# Side-chain swaps in a nanobody against a tail fiber assembly protein

The target is a tail fiber assembly protein from unclassified Caudoviricetes.

Target sequence: MECRLMTKYYGKVGRSDFGVDSVGIPSAWDGWIEMHAPKPEAGDWYAGENGEWMYGEAPEEIKDRVMAAKSQKMRLLTEANAMINMIEQEAIETPELYVKQVYNPYTDEIDNVNEELEKWHNYRKELIRVDVEAKEIKWPELP

Starting nanobody, numbered sequentially: DVQLQASGGGSVQAGGSLRLSCVASQNVSSFLSVGWYRQVPGSQRERVALILSDRTAYAGSVEGRFTISRDNAKNSIYLQMNNLKPEDSAVYYCRAVKGRFYWGQGTQVTVSS

The predicted pose of the binder on its target:
Amino acid sequence: MECRLMTKYYGKVGRSDFGVDSVGIPSAWDGWIEMHAPKPEAGDWYAGENGEWMYGEAPEEIKDRVMAAKSQKMRLLTEANAMINMIEQEAIETPELYVKQVYNPYTDEIDNVNEELEKWHNYRKELIRVDVEAKEIKWPELP
Amino acid sequence: DVQLQASGGGSVQAGGSLRLSCVASQNVSSFLSVGWYRQVPGSQRERVALILSDRTAYAGSVEGRFTISRDNAKNSIYLQMNNLKPEDSAVYYCRAVKGRFYWGQGTQVTVSS
Repeated sequence: MECRLMTKYYGKVGRSDFGVDSVGIPSAWDGWIEMHAPKPEAGDWYAGENGEWMYGEAPEEIKDRVMAAKSQKMRLLTEANAMINMIEQEAIETPELYVKQVYNPYTDEIDNVNEELEKWHNYRKELIRVDVEAKEIKWPELP
Repeated sequence: DVQLQASGGGSVQAGGSLRLSCVASQNVSSFLSVGWYRQVPGSQRERVALILSDRTAYAGSVEGRFTISRDNAKNSIYLQMNNLKPEDSAVYYCRAVKGRFYWGQGTQVTVSS
């Protein structure tokens, strides 16, 4: 009687996940799809509905990444707005802690400068411009 | 969540000194600003001393007499109060700013003439 050890390959549709079953435990693969071949070793590949590996970034992982990035951007914007409001309130109460006078040679005027507020406004501008669709996101550093 | 505990209040005669302490549950260097306010019954809390980064600000009535400081290693904020006057009598509160305002419980300072 021949050994019935047959290697099987598994993937999750739209994802880069890859499984190998050399033991034969079918319930371990609930929710997976059997693939016709092992996942290619080089490049980005994801499981197609037809059991073939498709070249490119996994669509379901893109959706997950974009959703997470949108949530993080929203959270950071909320925190930035709260911080800006607190800086503005304290600067009204205690301008000497926040506000300094700086001569502007281009207008020949004295400008009132709130450096902490400028840092947070610049941070918020960079944050608004973050492309949540990008594969790699460089989040602006907190001031 | 930030918790602040103030201590060091007491009774002292005019001209005396007290040192208030405020211990934070988080790293003090993570706050935007920290400082001390005071309140007498029936009045609004008034600013006494604040630190933001390396800058300090004092109410005019305490400038030259009070010194605010912080010790990042001990997560503590201090108010050294010298040459105390009866008008300094109040409940003193520490406050920290990090995404919102956090207040410590007050410590009573009573200066008798």

Every structure and every verdict on binding here comes from computation rather than measurement.

## L32V and S53R

What verdict describes the predicted effect of L32V with S53R? Improvement. Binder Leu32 rests against target Met83, Ile87 and Glu116, whereas the shorter valine only grazes Glu116 and Pro143. Binder Ser53 has no lasting partner, but arginine forms a salt bridge with target Glu116, despite the positive Lys119 nearby.

The pose shifts, and the hydrogen bond to target Glu90 passes from binder Ser33 to Tyr37. The new charge pair plausibly outweighs the lost packing. This candidate becomes the incumbent, the design to beat.

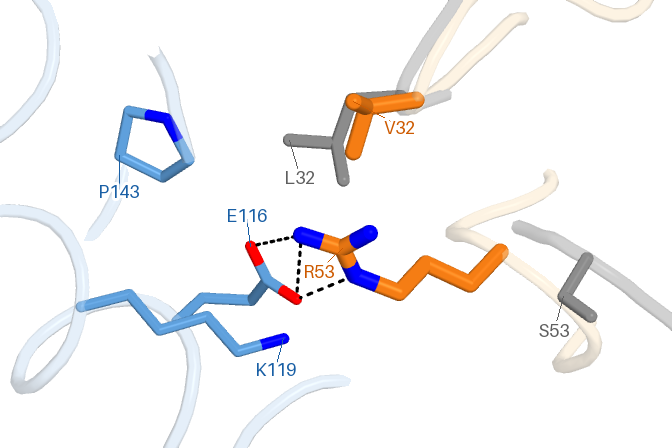
L32V and S53R, with old side chains in gray, new ones in orange, and target Glu116, Lys119 and Pro143 in blue. The close-ups each come from a single predicted structure, whose polar contacts are dashed; a bond that most other predictions lack is treated as absent in the text.

## R53N and R100G

Do R53N and R100G sacrifice binding strength? Yes, predicted strength falls sharply. The incumbent's Arg53 and Arg100 pair with target Glu116 and Glu79, respectively. The candidate finds no reliable pose, perhaps because neutral replacements cannot supply those attractions.

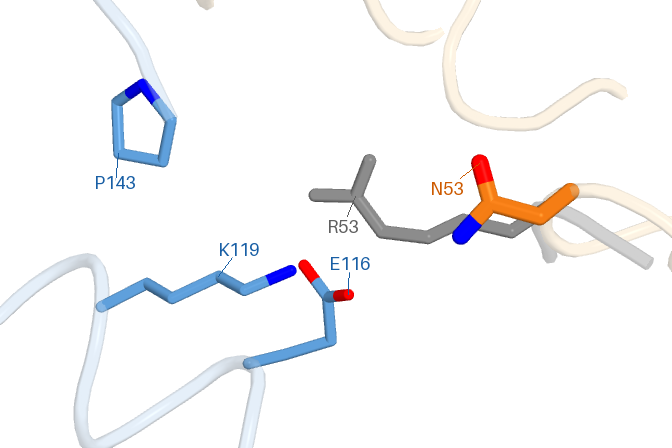
R53N, overlaid on the incumbent's pose near target Glu116, Lys119 and Pro143.

## R53L, A57E and G99A

Would R53L, A57E and G99A strengthen the grip? No, the modelled grip is far weaker, with no dependable placement. Leucine cannot reproduce binder Arg53's salt bridge, and glutamate brings negative charge to where binder Ala57 meets target Glu96 and Leu97. Either could hurt, as could the methyl group added at binder Gly99, which skims target Met83, Trp120 and Leu142.

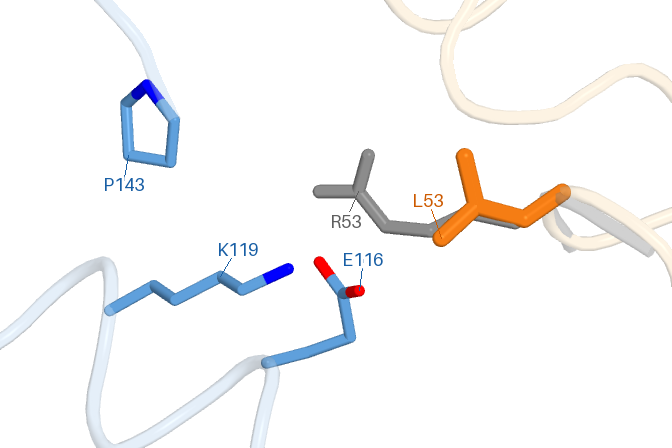
R53L, overlaid on the incumbent's pose beside target Glu116, Lys119 and Pro143.

## T56I, V97L and G99F

What is predicted for T56I, V97L and G99F? Improvement. Binder Leu97 keeps valine's contact with target Met83 and adds Met86. Binder Phe99 lies against target Glu79, Met83 and Trp120, where glycine offers almost nothing. Binder position 56 remains marginal.

Binder Val32 also settles against target Met83 and Glu116, and binder Ser33 takes back the bond to target Glu90. Better coverage of a greasy patch probably explains the gain, though no swap is tested alone. All three carry forward.

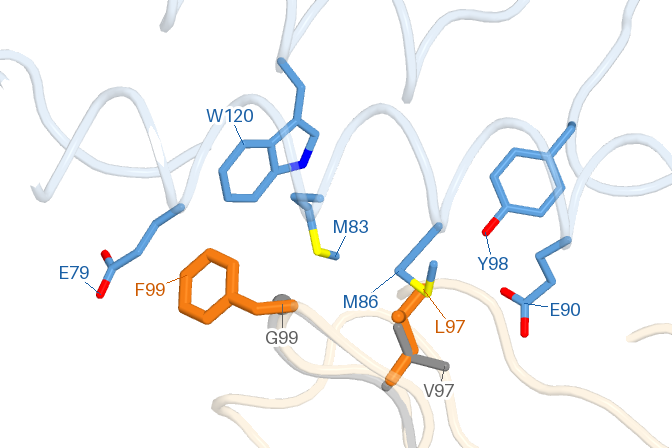
G99F and V97L among target Glu79, Met83, Met86 and Trp120.

## R53W and R55M

Is strength given up with R53W and R55M? Yes, a great deal is predicted to go, and no convincing pose emerges. In the incumbent, Arg53 pairs with target Glu116 and hydrogen bonds to the Pro143 backbone, while binder Arg55 bonds to the backbone of target Leu97. Largely nonpolar replacements seem ill suited to these jobs.

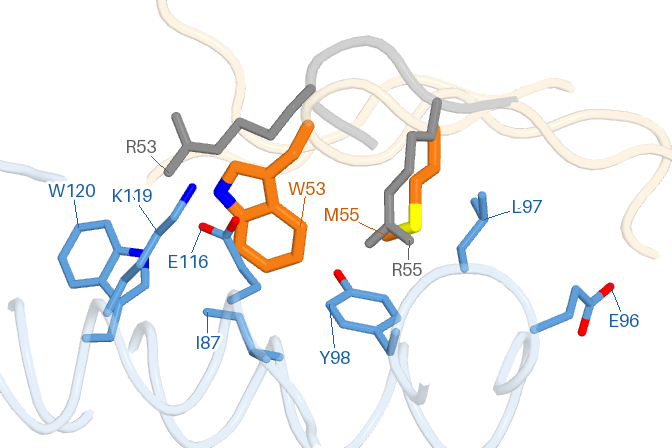
R55M and R53W, overlaid on the incumbent's pose near target Leu97, Glu116 and Lys119.

## L52I and L97F

Would L52I and L97F tighten the hold? No, the computed hold is much weaker, and its geometry is uncertain. Binder Leu52 fits against target Leu97, Tyr98 and Glu116, and the binder's own Leu97 against target Met83 and Met86. Both replacements remain hydrophobic, so shape is the likely problem: earlier branching, a bulky ring, or both.

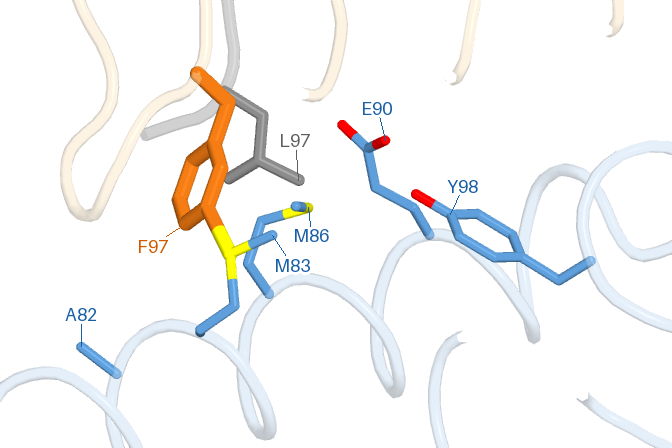
L97F beside target Ala82, Met83 and Met86.

## R53S and F99N

Which word sums up the prediction for R53S with F99N? Decline. Binder Ser53 loses arginine's salt bridge to target Glu116. Binder Asn99 merely brushes target Met83 and Met86, giving up the ring's broad contact, and binder Val32 and Leu97 both lose their packing against Met83. Charge pairing and hydrophobic burial appear to suffer together.

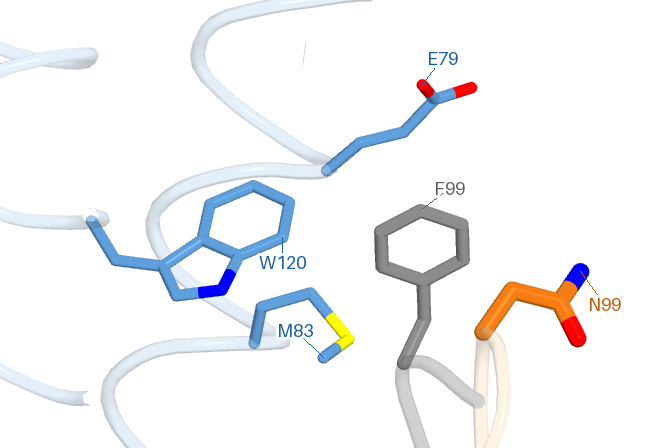
F99N facing target Glu79, Met83 and Trp120.

## V32F, R55S and R100G

Do V32F, R55S and R100G cost binding strength? No, predicted strength improves. Binder Phe32 retains valine's contacts with target Met83 and Glu116 and extends to Ile87 and Tyr98, while binder Phe101 gains target Gln89. Binder Ser55 surrenders arginine's bond to the backbone of target Leu97.

Binder Arg100 by now only grazes target Met86, as does glycine, so removing it presumably costs little. The added ring is the likeliest source of the gain, although it is not isolated. This candidate becomes the incumbent.

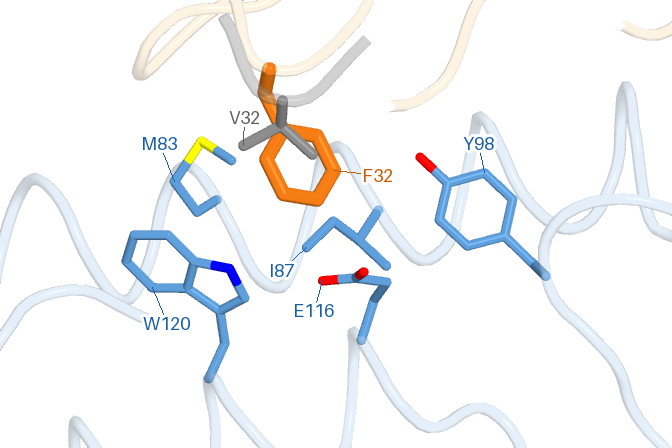
V32F among target Met83, Ile87, Tyr98 and Glu116.

## A57H, R95N and F101V

Would A57H, R95N and F101V make the binder grip harder? No, the expected grip weakens greatly. Binder Asn95 loses arginine's salt bridges to target Glu90 and Glu93, and binder Val101 loses the ring's contacts with target Met86, Gln89 and Glu90. Binder His57 keeps target Leu97 but not Glu96. Hydrogen bonds from binder Ser33 and Tyr37 also vanish, suggesting that this whole stretch loosens.

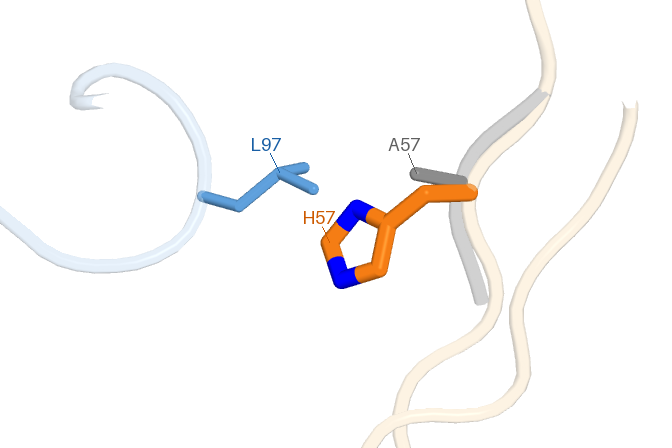
A57H next to target Leu97.

## S33A, L50F and F99Y

What is the forecast for S33A, L50F and F99Y? Decline, and a steep one, without a trustworthy pose. Alanine cannot make binder Ser33's hydrogen bond to target Glu90. Phenylalanine may crowd binder Leu50's seat on target Glu90, Thr94 and Leu97, and tyrosine adds a hydroxyl to binder Phe99's largely nonpolar site. The blame cannot be apportioned.

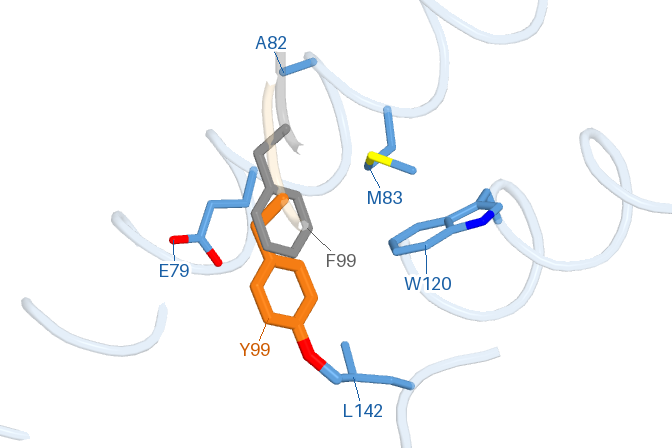
F99Y near target Glu79, Met83 and Trp120.

## L50F, I56E and L97Y

Do L50F, I56E and L97Y sacrifice strength? Yes, the predicted loss is large, and the binder cannot be placed reliably. Binder Ile56 hardly meets the target, so suspicion falls on the rings replacing binder Leu50, by target Thr94, and binder Leu97, on target Met83 and Met86. Both sites may lack room for an aromatic.

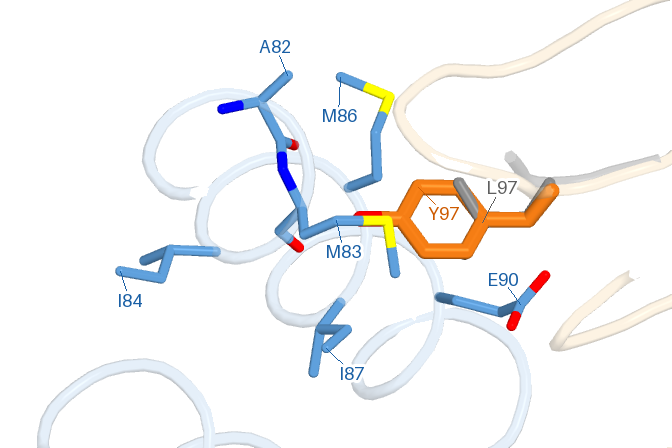
L97Y, overlaid on the incumbent's pose by target Met83, Met86 and Ile87.

## F32M and L97V

Would F32M and L97V firm up binding? No, modelled binding weakens. Binder Met32 holds target Met83 and Ile87 but lets go of Tyr98 and Glu116. Binder Val97 keeps target Met86 but loses Met83. Although binder Arg95 gains packing against target Glu90, the smaller side chains seem to leave the hydrophobic patch underfilled.

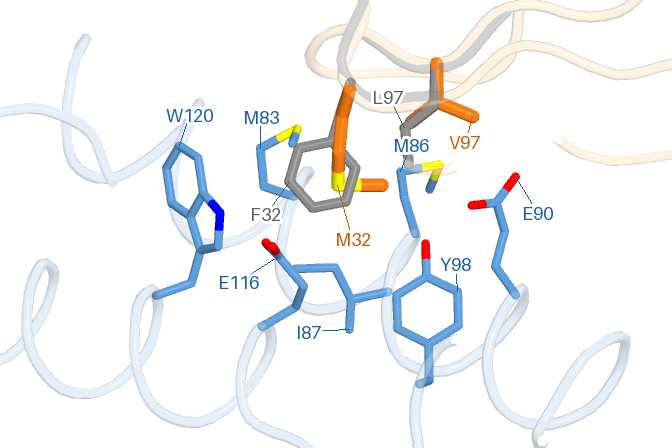
F32M and L97V with target Met83, Met86, Ile87 and Tyr98.

## S55D, R95D and F99Q

What verdict fits the computed result of S55D, R95D and F99Q? Decline, a severe one that leaves no credible pose. Aspartate at binder position 95 would probably repel target Glu90 and Glu93, arginine's partners. Glutamine removes the binder's ring from target Met83 and Trp120, while binder Ser55 has little contact to lose.

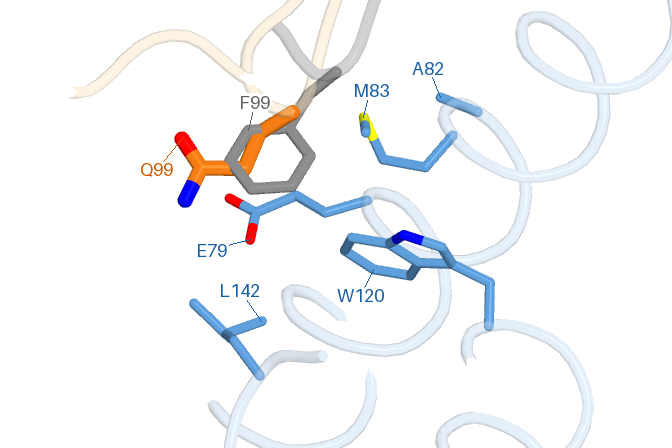
F99Q beside target Glu79, Met83 and Trp120.

## F32N, L52F and R95K

Does strength suffer with F32N, L52F and R95K? Yes, it is predicted to drop. Of phenylalanine's partners, binder Asn32 keeps only target Met83. Binder Lys95 still pairs with target Glu90 but misses Glu93, perhaps for want of arginine's broad charged tip. Binder Phe52 adds target Glu116 to leucine's contacts, apparently too little to compensate.

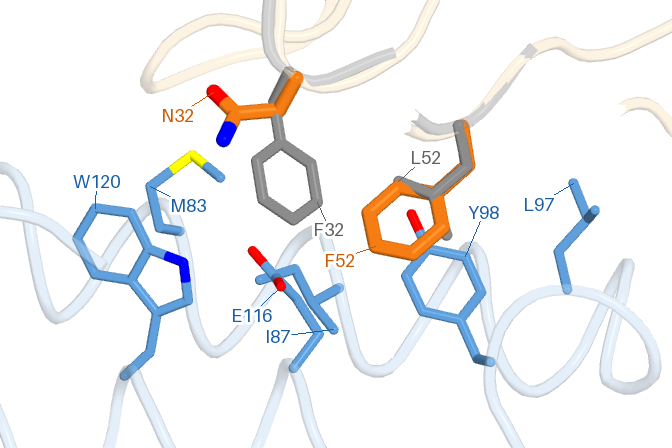
F32N and L52F among target Met83, Leu97, Tyr98 and Glu116.

## S33D, L52E and F101L

Would S33D, L52E and F101L strengthen the grip? No, the predicted grip is far weaker, and the pose is unresolved. Aspartate replaces the binder's hydrogen bond donor to target Glu90 with a like charge, and glutamate puts charge where binder Leu52 covers target Leu97 and Tyr98. Both look unfavorable, and leucine may also cover less of target Met86 than binder Phe101 does.

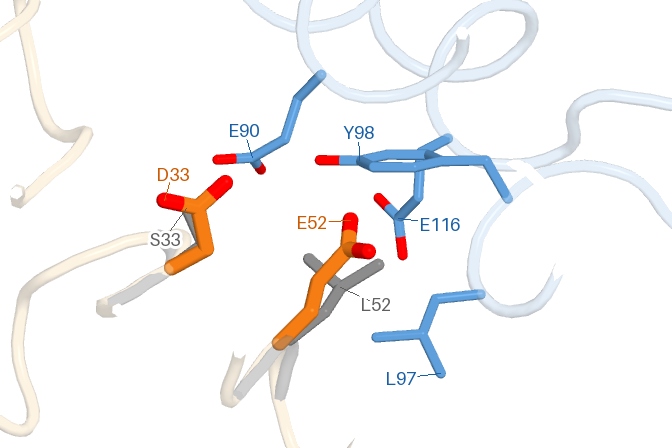
L52E and S33D, overlaid on the incumbent's pose near target Glu90, Leu97 and Tyr98.

## S33H and F101D

What is expected of S33H with F101D? Decline, by a wide margin. Binder His33 still touches target Glu90 but hydrogen bonds to Tyr98 instead. Binder Asp101 scarcely reaches target Met86, abandoning the ring's contacts with Gln89 and Glu90.

Binder Tyr37 loses target Glu93, and binder Arg47 trades its salt bridge with target Glu96 for a bond to the Glu93 backbone. Lost packing and extra negative charge near an acidic surface are plausible causes.

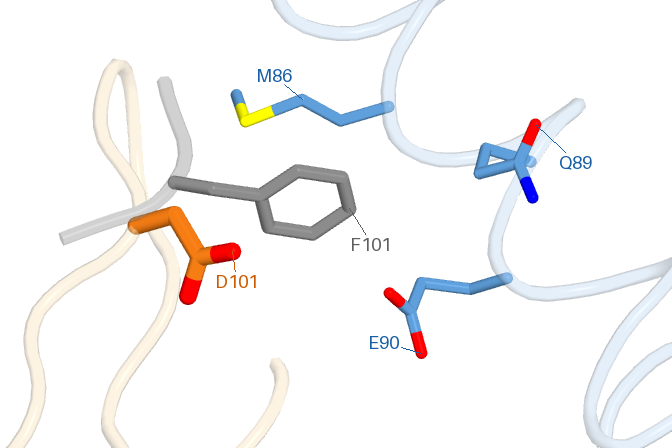
F101D facing target Met86, Gln89 and Glu90.

## What this target wants

The best design overall is the incumbent produced by V32F, R55S and R100G. Relative to the start it carries L32F, S53R, R55S, T56I, V97L, G99F and R100G. Its predicted binding is far better, though confidence in the modelled interface is only moderate.

Final sequence: DVQLQASGGGSVQAGGSLRLSCVASQNVSSFFSVGWYRQVPGSQRERVALILRDSIAYAGSVEGRFTISRDNAKNSIYLQMNNLKPEDSAVYYCRALKFGFYWGQGTQVTVSS

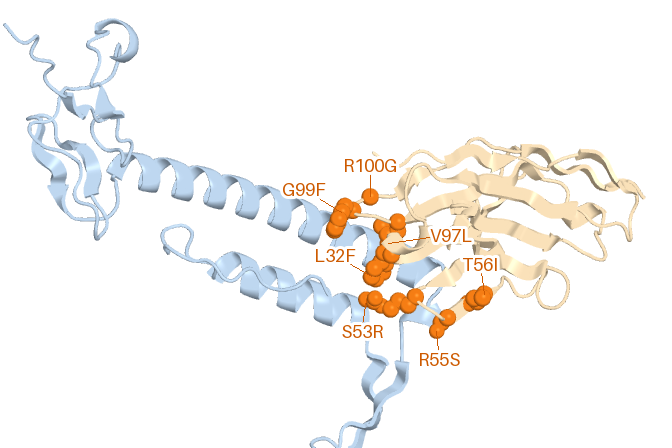
The whole final complex, with the target in pale blue, the binder in pale orange, and side chains changed from the start as orange spheres.

The predictions favor generous, well-shaped hydrophobic cover around target Met83, Met86, Ile87 and Trp120, supplied by binder Phe32, Leu97, Phe99 and Phe101. They also favor keeping binder Leu50 and Leu52 against target Leu97 and its neighbors, with a small Ala57 alongside.

For the target's glutamates, they favor positive charges and hydrogen bond donors on the binder: Arg53 for Glu116, Arg95 for Glu90 and Glu93, and Ser33 for Glu90, supported by framework Tyr37 and Arg47.

They argue against placing acids near those glutamates, replacing the binder's contact phenylalanines with smaller or polar residues, removing binder Arg53 or Arg95, and putting rings at binder positions 50 and 97. Because every candidate combines swaps, each of these single-position preferences remains an inference.